# Substitutions in a minibinder against a Curtobacterium PIN domain

The target was a PIN domain-containing protein from Curtobacterium.

Target sequence: MTSRDRVIAMEAVELMPESVVLDHSFVFAALESEARHHAAAADFLERLTRGGTRLLFTDLLELQLHDRAFATAIRAQSASQRRSGRTPSAGADELARAFIGRWRNVLLESDAVHVEVSDLMDDLMYYSERFRLSSISAVHAALVMAADADGLATVDPTFGAVDASLLPLFLPRDVVRFARRGRELPA

Starting binder: RRRRRRRRLRRRIEDNRGRYVELAADVFYDQVSELLKNSGSANNPKIQEAVTKFVNEFMEQLKKAQKNDPFDKSEIRALAAKKFDELKEILQ

This is the structural model for those sequences.
């Protein structure tokens, strides 16, 4: 039995794992300075990169990052002060592309492995059906299992509902208890 | 059939050279596009043609590096940086 067979606080990791799957919530938190959990995510991403950890992700990640960066830029431009005009989408597009550029630079400096969702489809259906997972949870579980990864780096504690033997988690310390609560709910 | 796809996926994960080369190319294209915008040359057809030839030469060098044994990501990063610096000199 490994010491990481469940939920691990990112801040407590001393020996970097050999491989980690990333979701968009983690990457956004790591690269957006105003994001909740930024400090924990940014530090962990830097340590993963410096430690040579293999970073795995799917072709959906970049789209999810772009959508979130765009929505964040729109929100930051303040709805209460926005003229009836619609120029914010032009500026927001530029900010989203700049965010994607930062993400791609991280990947270039990392041991990055991009996996197409189409290569996971059979596993996706298996995990979704057997463990009653959402499509997003099934994608991440399938990738962790197919790559024999050490776990998923995320800031989303709802992944805690997935069986720990399928999906070991690296989460910010102040989120860990919520993920463990999901796994420890009474029958 | 799922076991065959999983074994094939594992092999792709172990050998991700093509994806890394594509990533390096994407980053390079983004850097070139930004440089052209900042220099005011983005809409000049002759400059665009010259830059396209330069980028294609870079892509050929990337494909060659992809075949190197051992495959070295730091070599690709150094190549991209060198080619970008060369392009900056051409546009000055």
């Amino acid at each position: 039995m490994t010491s990481r067979d469940r939920v691990i606080a990112m801040e407590a990791v001393e020996l970097m794992p050999e491989s980690v799957v990333l979701d968009h919530s983690f990457v956004f938190a790591a690269l957006e300075s105003e994001a909740r959990h930024h400090a924990a995510a940014a530090d962990f991403l830097e340590r993963l990169t410096r430690g040579g950890t293999r970073l795995l992700f799917t072709d959906l990640l970049e789209l999810q990052l772009h959508d979130r960066a765009f929505a964040t830029a729109i929100r930051a431009q303040s709805a209460s002060q926005r003229r009836s005009g619609r120029t914010p989408s032009a500026g927001a597009d530029e900010l989203a592309r700049a965010f994607i550029g930062r993400w791609r630079n991280v990947l270039l400096e990392s041991d990055a492995v991009h996996v197409e969702v189409s290569d996971l489809m059979d596993d996706l259906m298996y995990y979704s059906e057997r463990f009653r997972l959402s499509s997003i949870s099934a994608v991440h579980a399938a990738l962790v299992m197919a790559a024999d990864a050490d776990g998923l780096a995320t800031v989303d504690p709802t992944f805690g509902a997935v069986d720990a033997s399928l999906l070991p988690l690296f989460l910010p310390r102040d989120v860990v208890r919520f993920a463990r609560r999901g796994r420890e709910l009474p029958a | 059939r799922r076991r065959r796809r999983r074994r094939r996926l594992r092999r792709r994960i172990e050998d991700n050279r093509g994806r890394y080369v594509e990533l390096a190319a994407d980053v390079f294209y983004d850097q070139v596009s930004e440089l052209l915008k900042n220099s005011g040359s983005a809409n000049n057809p002759k400059i665009q043609e010259a830059v396209t030839k330069f980028v294609n030469e870079f892509m050929e060098q990337l494909k060659k590096a992809q075949k190197n044994d051992p495959f070295d990501k730091s070599e690709i990063r150094a190549l991209a940086a060198k080619k970008f610096d060369e392009l900056k000199e051409i546009l000055q």

All structures here were modeled rather than measured, so every effect on binding is a prediction.

## Helices 1 and 2 along the charged edges

The first variant, D30N, made no appreciable difference to the calculation. In binder helix 2, D30 had formed a salt bridge with target R104, which the neutral amide only grazed. The bridge from binder R6 to target D123 also disappeared, suggesting that neither pair contributed much. The starting design remained the baseline.

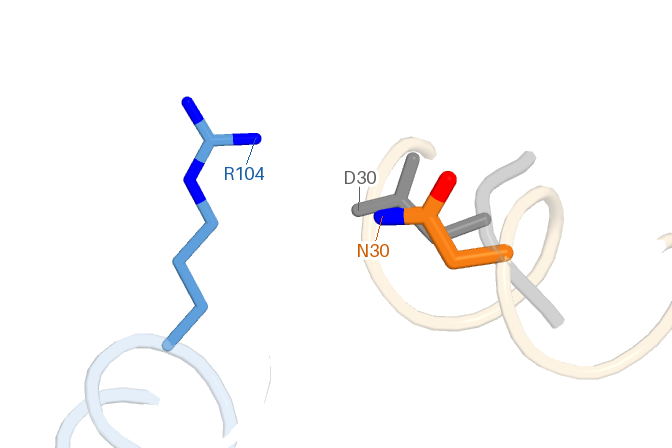
D30N beside target R104, with the old side chain gray, the new one orange and the target's residues blue. Only one of the repeated predictions is pictured each time, with dashes for its possible hydrogen bonds; some don't hold up in repeat predictions, and the text doesn't count them.

R6M+Y20E+D26E was strongly disfavored by the calculation. In the baseline, binder R6 paired with target D123, D26 brushed target R104, and Y20 lay against target L108 and hydrogen-bonded to its backbone. The variant could not be placed reliably, so there were no new contacts to read. Replacing a ring with a carboxylate beside a leucine was a plausible cause, though the substitutions were not tested separately.

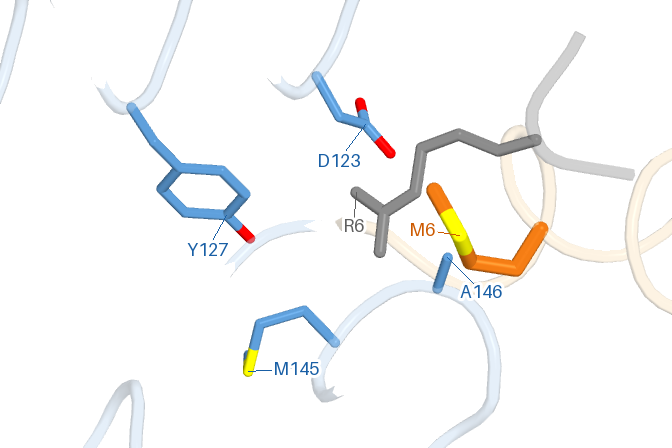
R6M with target D123, Y127, M145 and A146.

R2E was expected neither to help nor to hurt, and was not kept. Binder R2, near the start of helix 1, had only skimmed target D123. The glutamate put a negative charge close to that aspartate, but binder R5 gained a salt bridge to it, perhaps offsetting the repulsion.

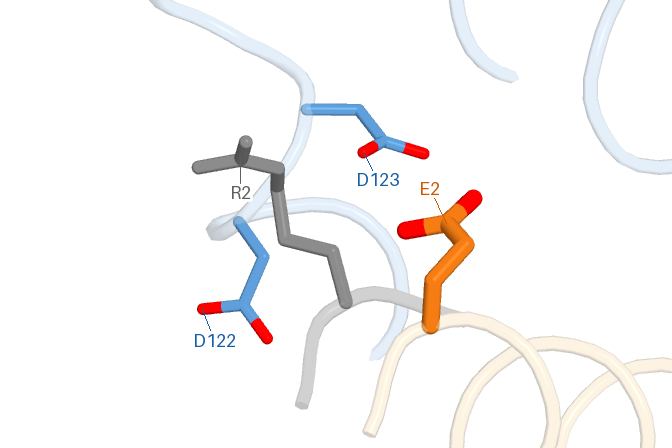
R2E near target D122 and D123.

The calculation disfavored R2Y+R12T+L23D. Binder R2 had contributed little contact, whereas R12 had paired with target D119 and L23 had nestled against target R104, L107 and L108. No trustworthy model of the complex emerged. Burying an aspartate among those leucines would probably be costly, but the loss of R12 may also have mattered.

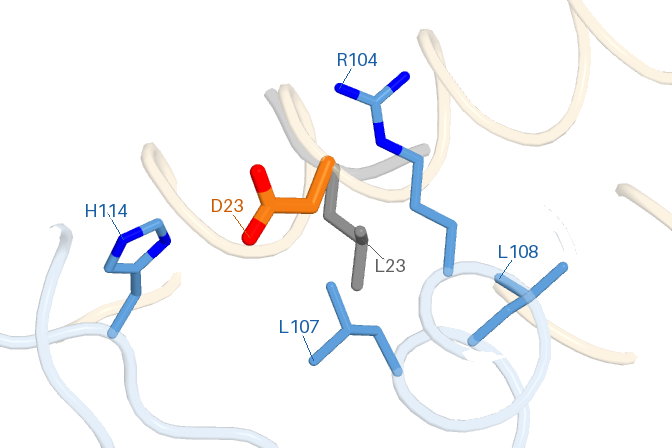
L23D with target R104, L107, L108 and H114.

With E14A, the prediction hardly moved, and the baseline stood. Shortening binder E14 removed its salt bridge to target R54, while binder R6 exchanged its bridge to target D123 for a hydrogen bond to the backbone of target M145. These ion pairs appeared dispensable, as they often are where water competes for the charges.

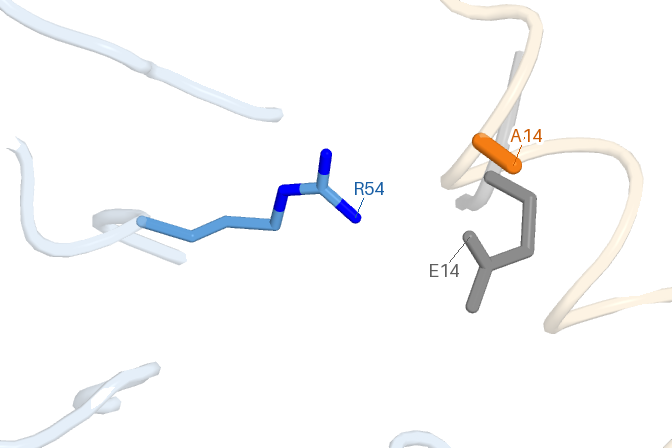
E14A beside target R54.

## Helix 2 and the target surface from R104 to H114

R19Y was favored by the calculation and became the baseline. Binder R19 had rested on target H114, hydrogen-bonded to it and formed a salt bridge with target E116. Tyrosine gave up both polar interactions but lay against target F57 as well as H114. These ring-bearing strand residues apparently suited an aromatic partner better than a flexible, charged one.

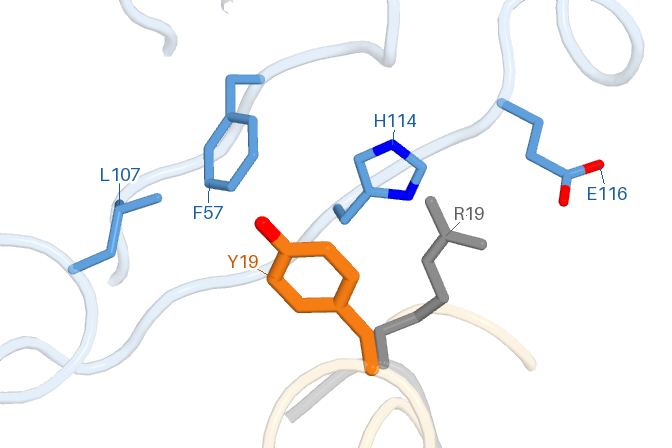
R19Y with target F57, L107, H114 and E116.

On that baseline, N16I was expected to hurt badly. Binder N16 had sat against target V113 and hydrogen-bonded to the backbone of target H114. With isoleucine, the binder's placement became uncertain. A branched hydrocarbon side chain cannot make that bond, so the position probably needed a polar group to satisfy the target strand's backbone.

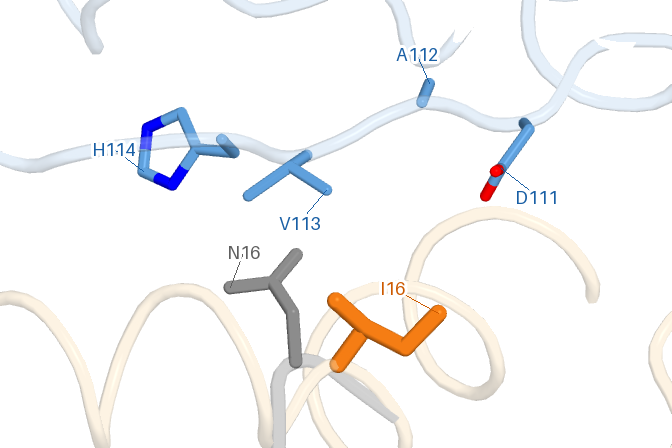
N16I alongside target D111, A112, V113 and H114.

Q31R was expected to help, and joined R19Y in the baseline. Binder Q31 had scarcely reached target N105, whereas the longer arginine hydrogen-bonded to it. Binder V27 also settled against N105, and binder R77 gained a hydrogen bond to the backbone of target S110, although R12 stopped packing against target D119. The extra reach may have secured this end of helix 2.

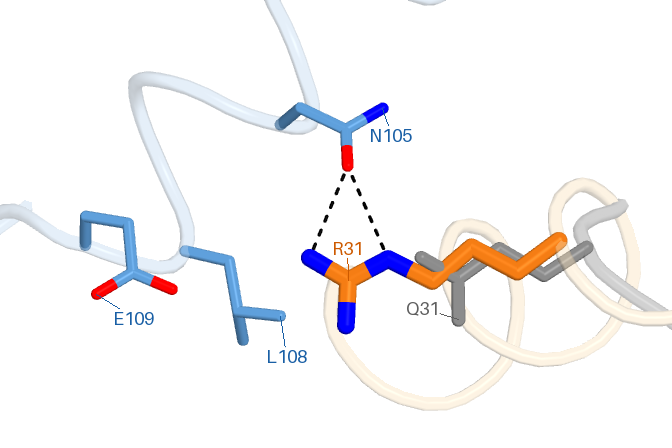
Q31R with target N105, L108 and E109.

Y20F came out essentially neutral and was not adopted by itself. Phenylalanine preserved the contact with target L108 but lacked the hydroxyl that had bonded to its backbone. The ring therefore seemed to be the useful part of this binder residue.

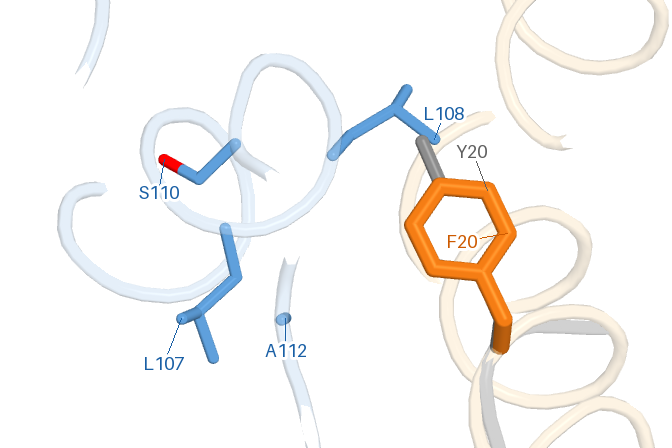
Y20F with target L107, L108, S110 and A112.

The calculation favored N16Q+Y20F+K73R, and all three substitutions entered the baseline. Binder Q16 retained the contact with target V113 and the hydrogen bond to the H114 backbone, and now also packed against H114. F20 stayed on target L108, again without the hydrogen bond. In binder helix 4, R73 kept lysine's salt bridge to target D111 and its bond to the backbone of target A112, while adding packing against D111. Elsewhere, binder R8 gained a bridge to target D119 and I13 lost contact with target L56.

Since Y20F alone had been neutral, the gain plausibly came from position 16, position 73 or the combination. At both positions, a larger side chain preserved the polar chemistry and covered more of the target.

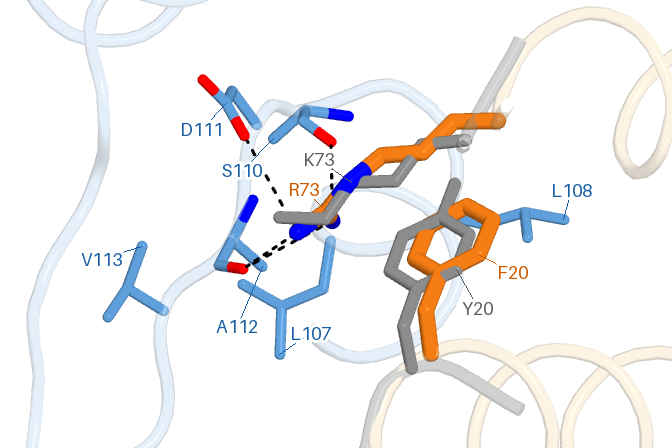
K73R and Y20F with target L107, L108 and S110 through V113.

## The target's acidic patch and the binder's periphery

D15R+D26L+E86K was disfavored relative to this baseline. Binder D15, in a loop, had no persistent partner, while R15 formed salt bridges with target E116 and D119. L26 turned a glancing contact with target R104 into packing, and binder position 86 stayed out of the interface. However, binder R5, R6 and R8 lost their bridges to target D122, D123 and D119, respectively. The new contacts may have come at the expense of how helix 1 sat on the acidic patch.

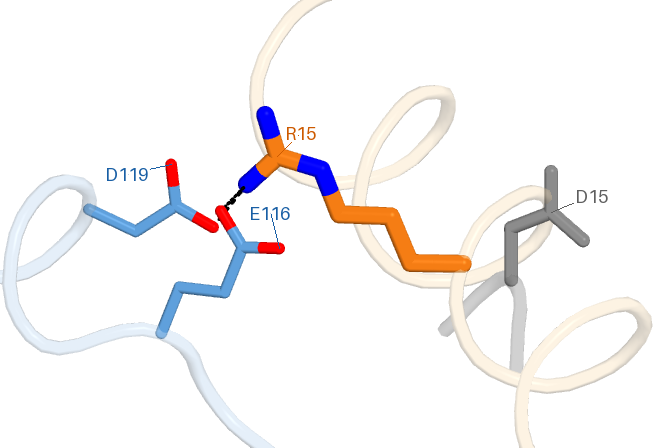
D15R with target E116 and D119, the old binder superimposed on the new pose.

F71L was expected to hurt and was dropped. Neither side chain at this binder loop position made lasting contact with the target, although binder L9 lost its packing against target A146. Direct contacts did not explain the result; the phenylalanine may have supported the binder's own fold.

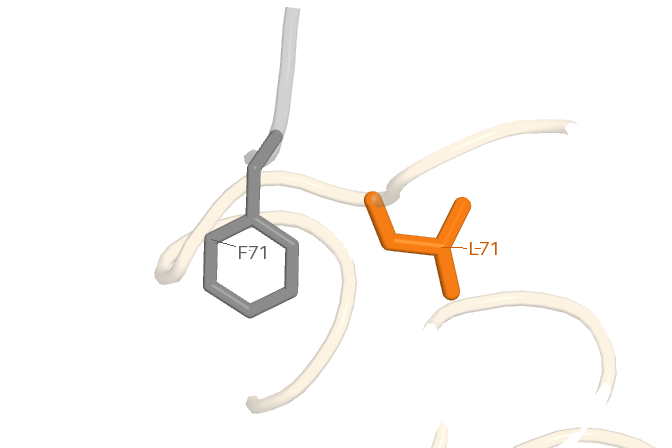
F71L, with the old binder superimposed on the new pose and no target residue close enough to draw.

E49A left the prediction about where it was, and the baseline was retained. This position in binder helix 3 engaged the target neither as glutamate nor as alanine. The bridge between binder R6 and target D123 vanished again without evident cost.

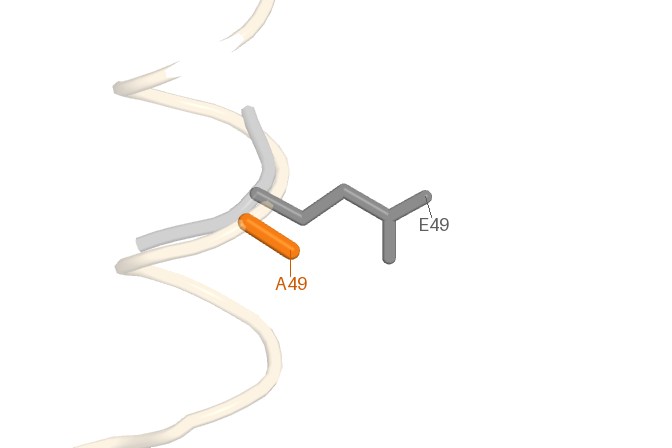
E49A, with no target residue near enough to show.

R6T was neither favored nor disfavored, and was not carried forward. Threonine gave up the arginine's salt bridge to target D123 and found no steady replacement. This was more direct evidence that the bridge was optional, and made its loss an unlikely explanation for the earlier result with R6M+Y20E+D26E.

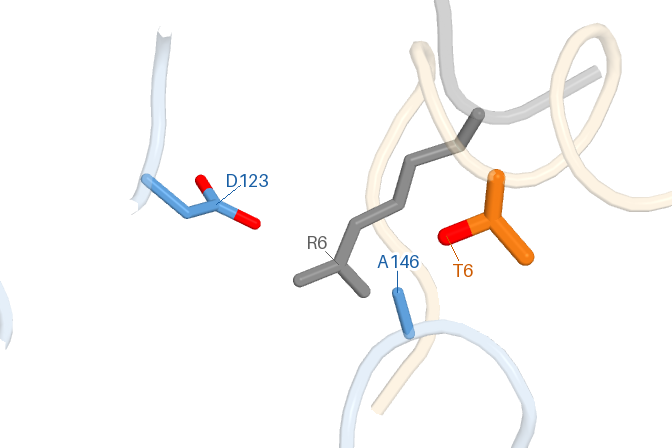
R6T near target D123 and A146.

The calculation strongly disfavored I13L+D15R+A24V. Binder I13 had fitted against target V113 and A147, with a backbone hydrogen bond to target R54; leucine held none of these contacts, and the binder shifted on the target. R15 again paired with target E116 and D119, and V24 packed against target L108, which alanine had only brushed.

Binder R5, R6 and R8 lost their salt bridges, as in the other variant containing D15R, hinting that R15 competed with them for the acidic patch. Losing the isoleucine's fit may have deepened the penalty, but no variant isolated that substitution.

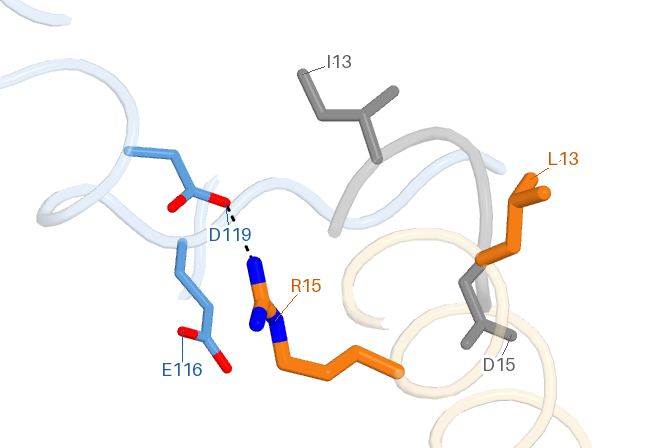
I13L and D15R with target E116 and D119, the old binder overlaid on the new pose.

R8A had little predicted effect, leaving the baseline unchanged. Alanine removed the salt bridge from binder R8 to target D119 and made no lasting contact of its own. Binder R12 also paired with D119, which may have made R8 redundant.

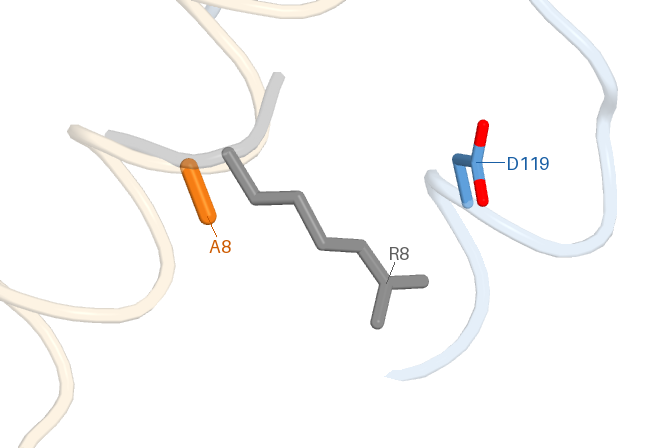
R8A beside target D119.

## Helices 2 and 4 around target L108

F20Y+V27I+R77H was expected to hurt considerably. Binder Y20 kept the contact with target L108, added packing against A112 and hydrogen-bonded to the target backbone at S110 and A112. I27 held on to target R104 and L108 but lost N105. H77 still lay against target L108 and E109 and hydrogen-bonded to E109, but lacked arginine's bonds to the backbone of L108 and S110. Elsewhere, binder L23 gained packing against target L108, L9 lost target A146, and R73 lost its bond to the target A112 backbone.

Tyrosine and phenylalanine had been interchangeable earlier, which cast suspicion on the shorter H77 or the bulkier I27. Yet that comparison had been made with lysine at binder position 73, and here Y20 may have competed with R73 for target A112. The cause remained unresolved.

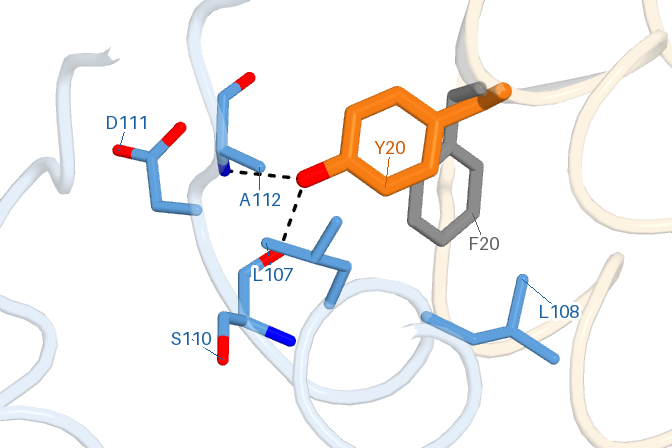
F20Y with target L107, L108, S110, D111 and A112.

## The interface as a whole

The best design carried N16Q+R19Y+Y20F+Q31R+K73R. The calculation strongly favored it over the starting binder, and its interface was modeled with confidence.

Final binder: RRRRRRRRLRRRIEDQRGYFVELAADVFYDRVSELLKNSGSANNPKIQEAVTKFVNEFMEQLKKAQKNDPFDRSEIRALAAKKFDELKEILQ

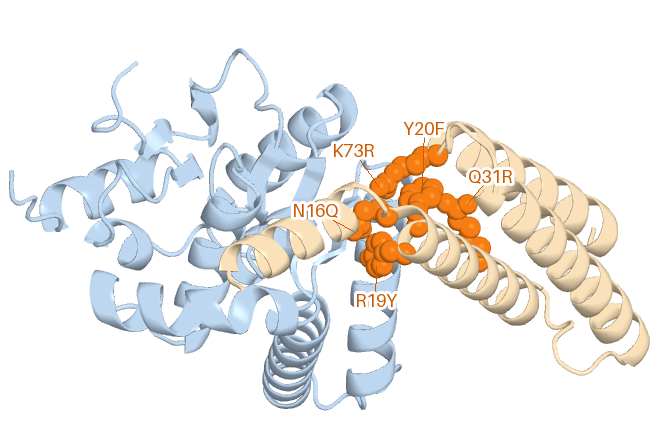
The final complex, with the target pale blue, the binder pale orange and side chains that differ from the start as orange spheres.

The predictions favored a binder with a nonpolar ridge flanked by hydrogen bonds. In helix 1, L9 covered target V115, L120 and A146, and I13 covered V113 and A147. In helix 2, F20, L23 and V27 lay along the target helix from R104 to L108. The clearest gains, each isolated by a single substitution, came from an aromatic ring at binder position 19 against target F57 and H114, and a long hydrogen-bond donor at 31 reaching target N105. The favored design also had an amide at 16 for the target H114 backbone, and arginines at 73 and 77 for the target stretch from L108 to A112, though support for those arginines came only from combined substitutions.

Individual salt bridges from binder positions 6, 8, 14 and 30 appeared expendable, as did a hydroxyl at 20. The calculation argued against isoleucine at 16 and leucine at 71, even though the latter lay outside the interface. With less certainty, it also argued against acids at 20 or 23, replacing I13, and an arginine at 15, whose new salt bridges coincided with the loss of others along helix 1.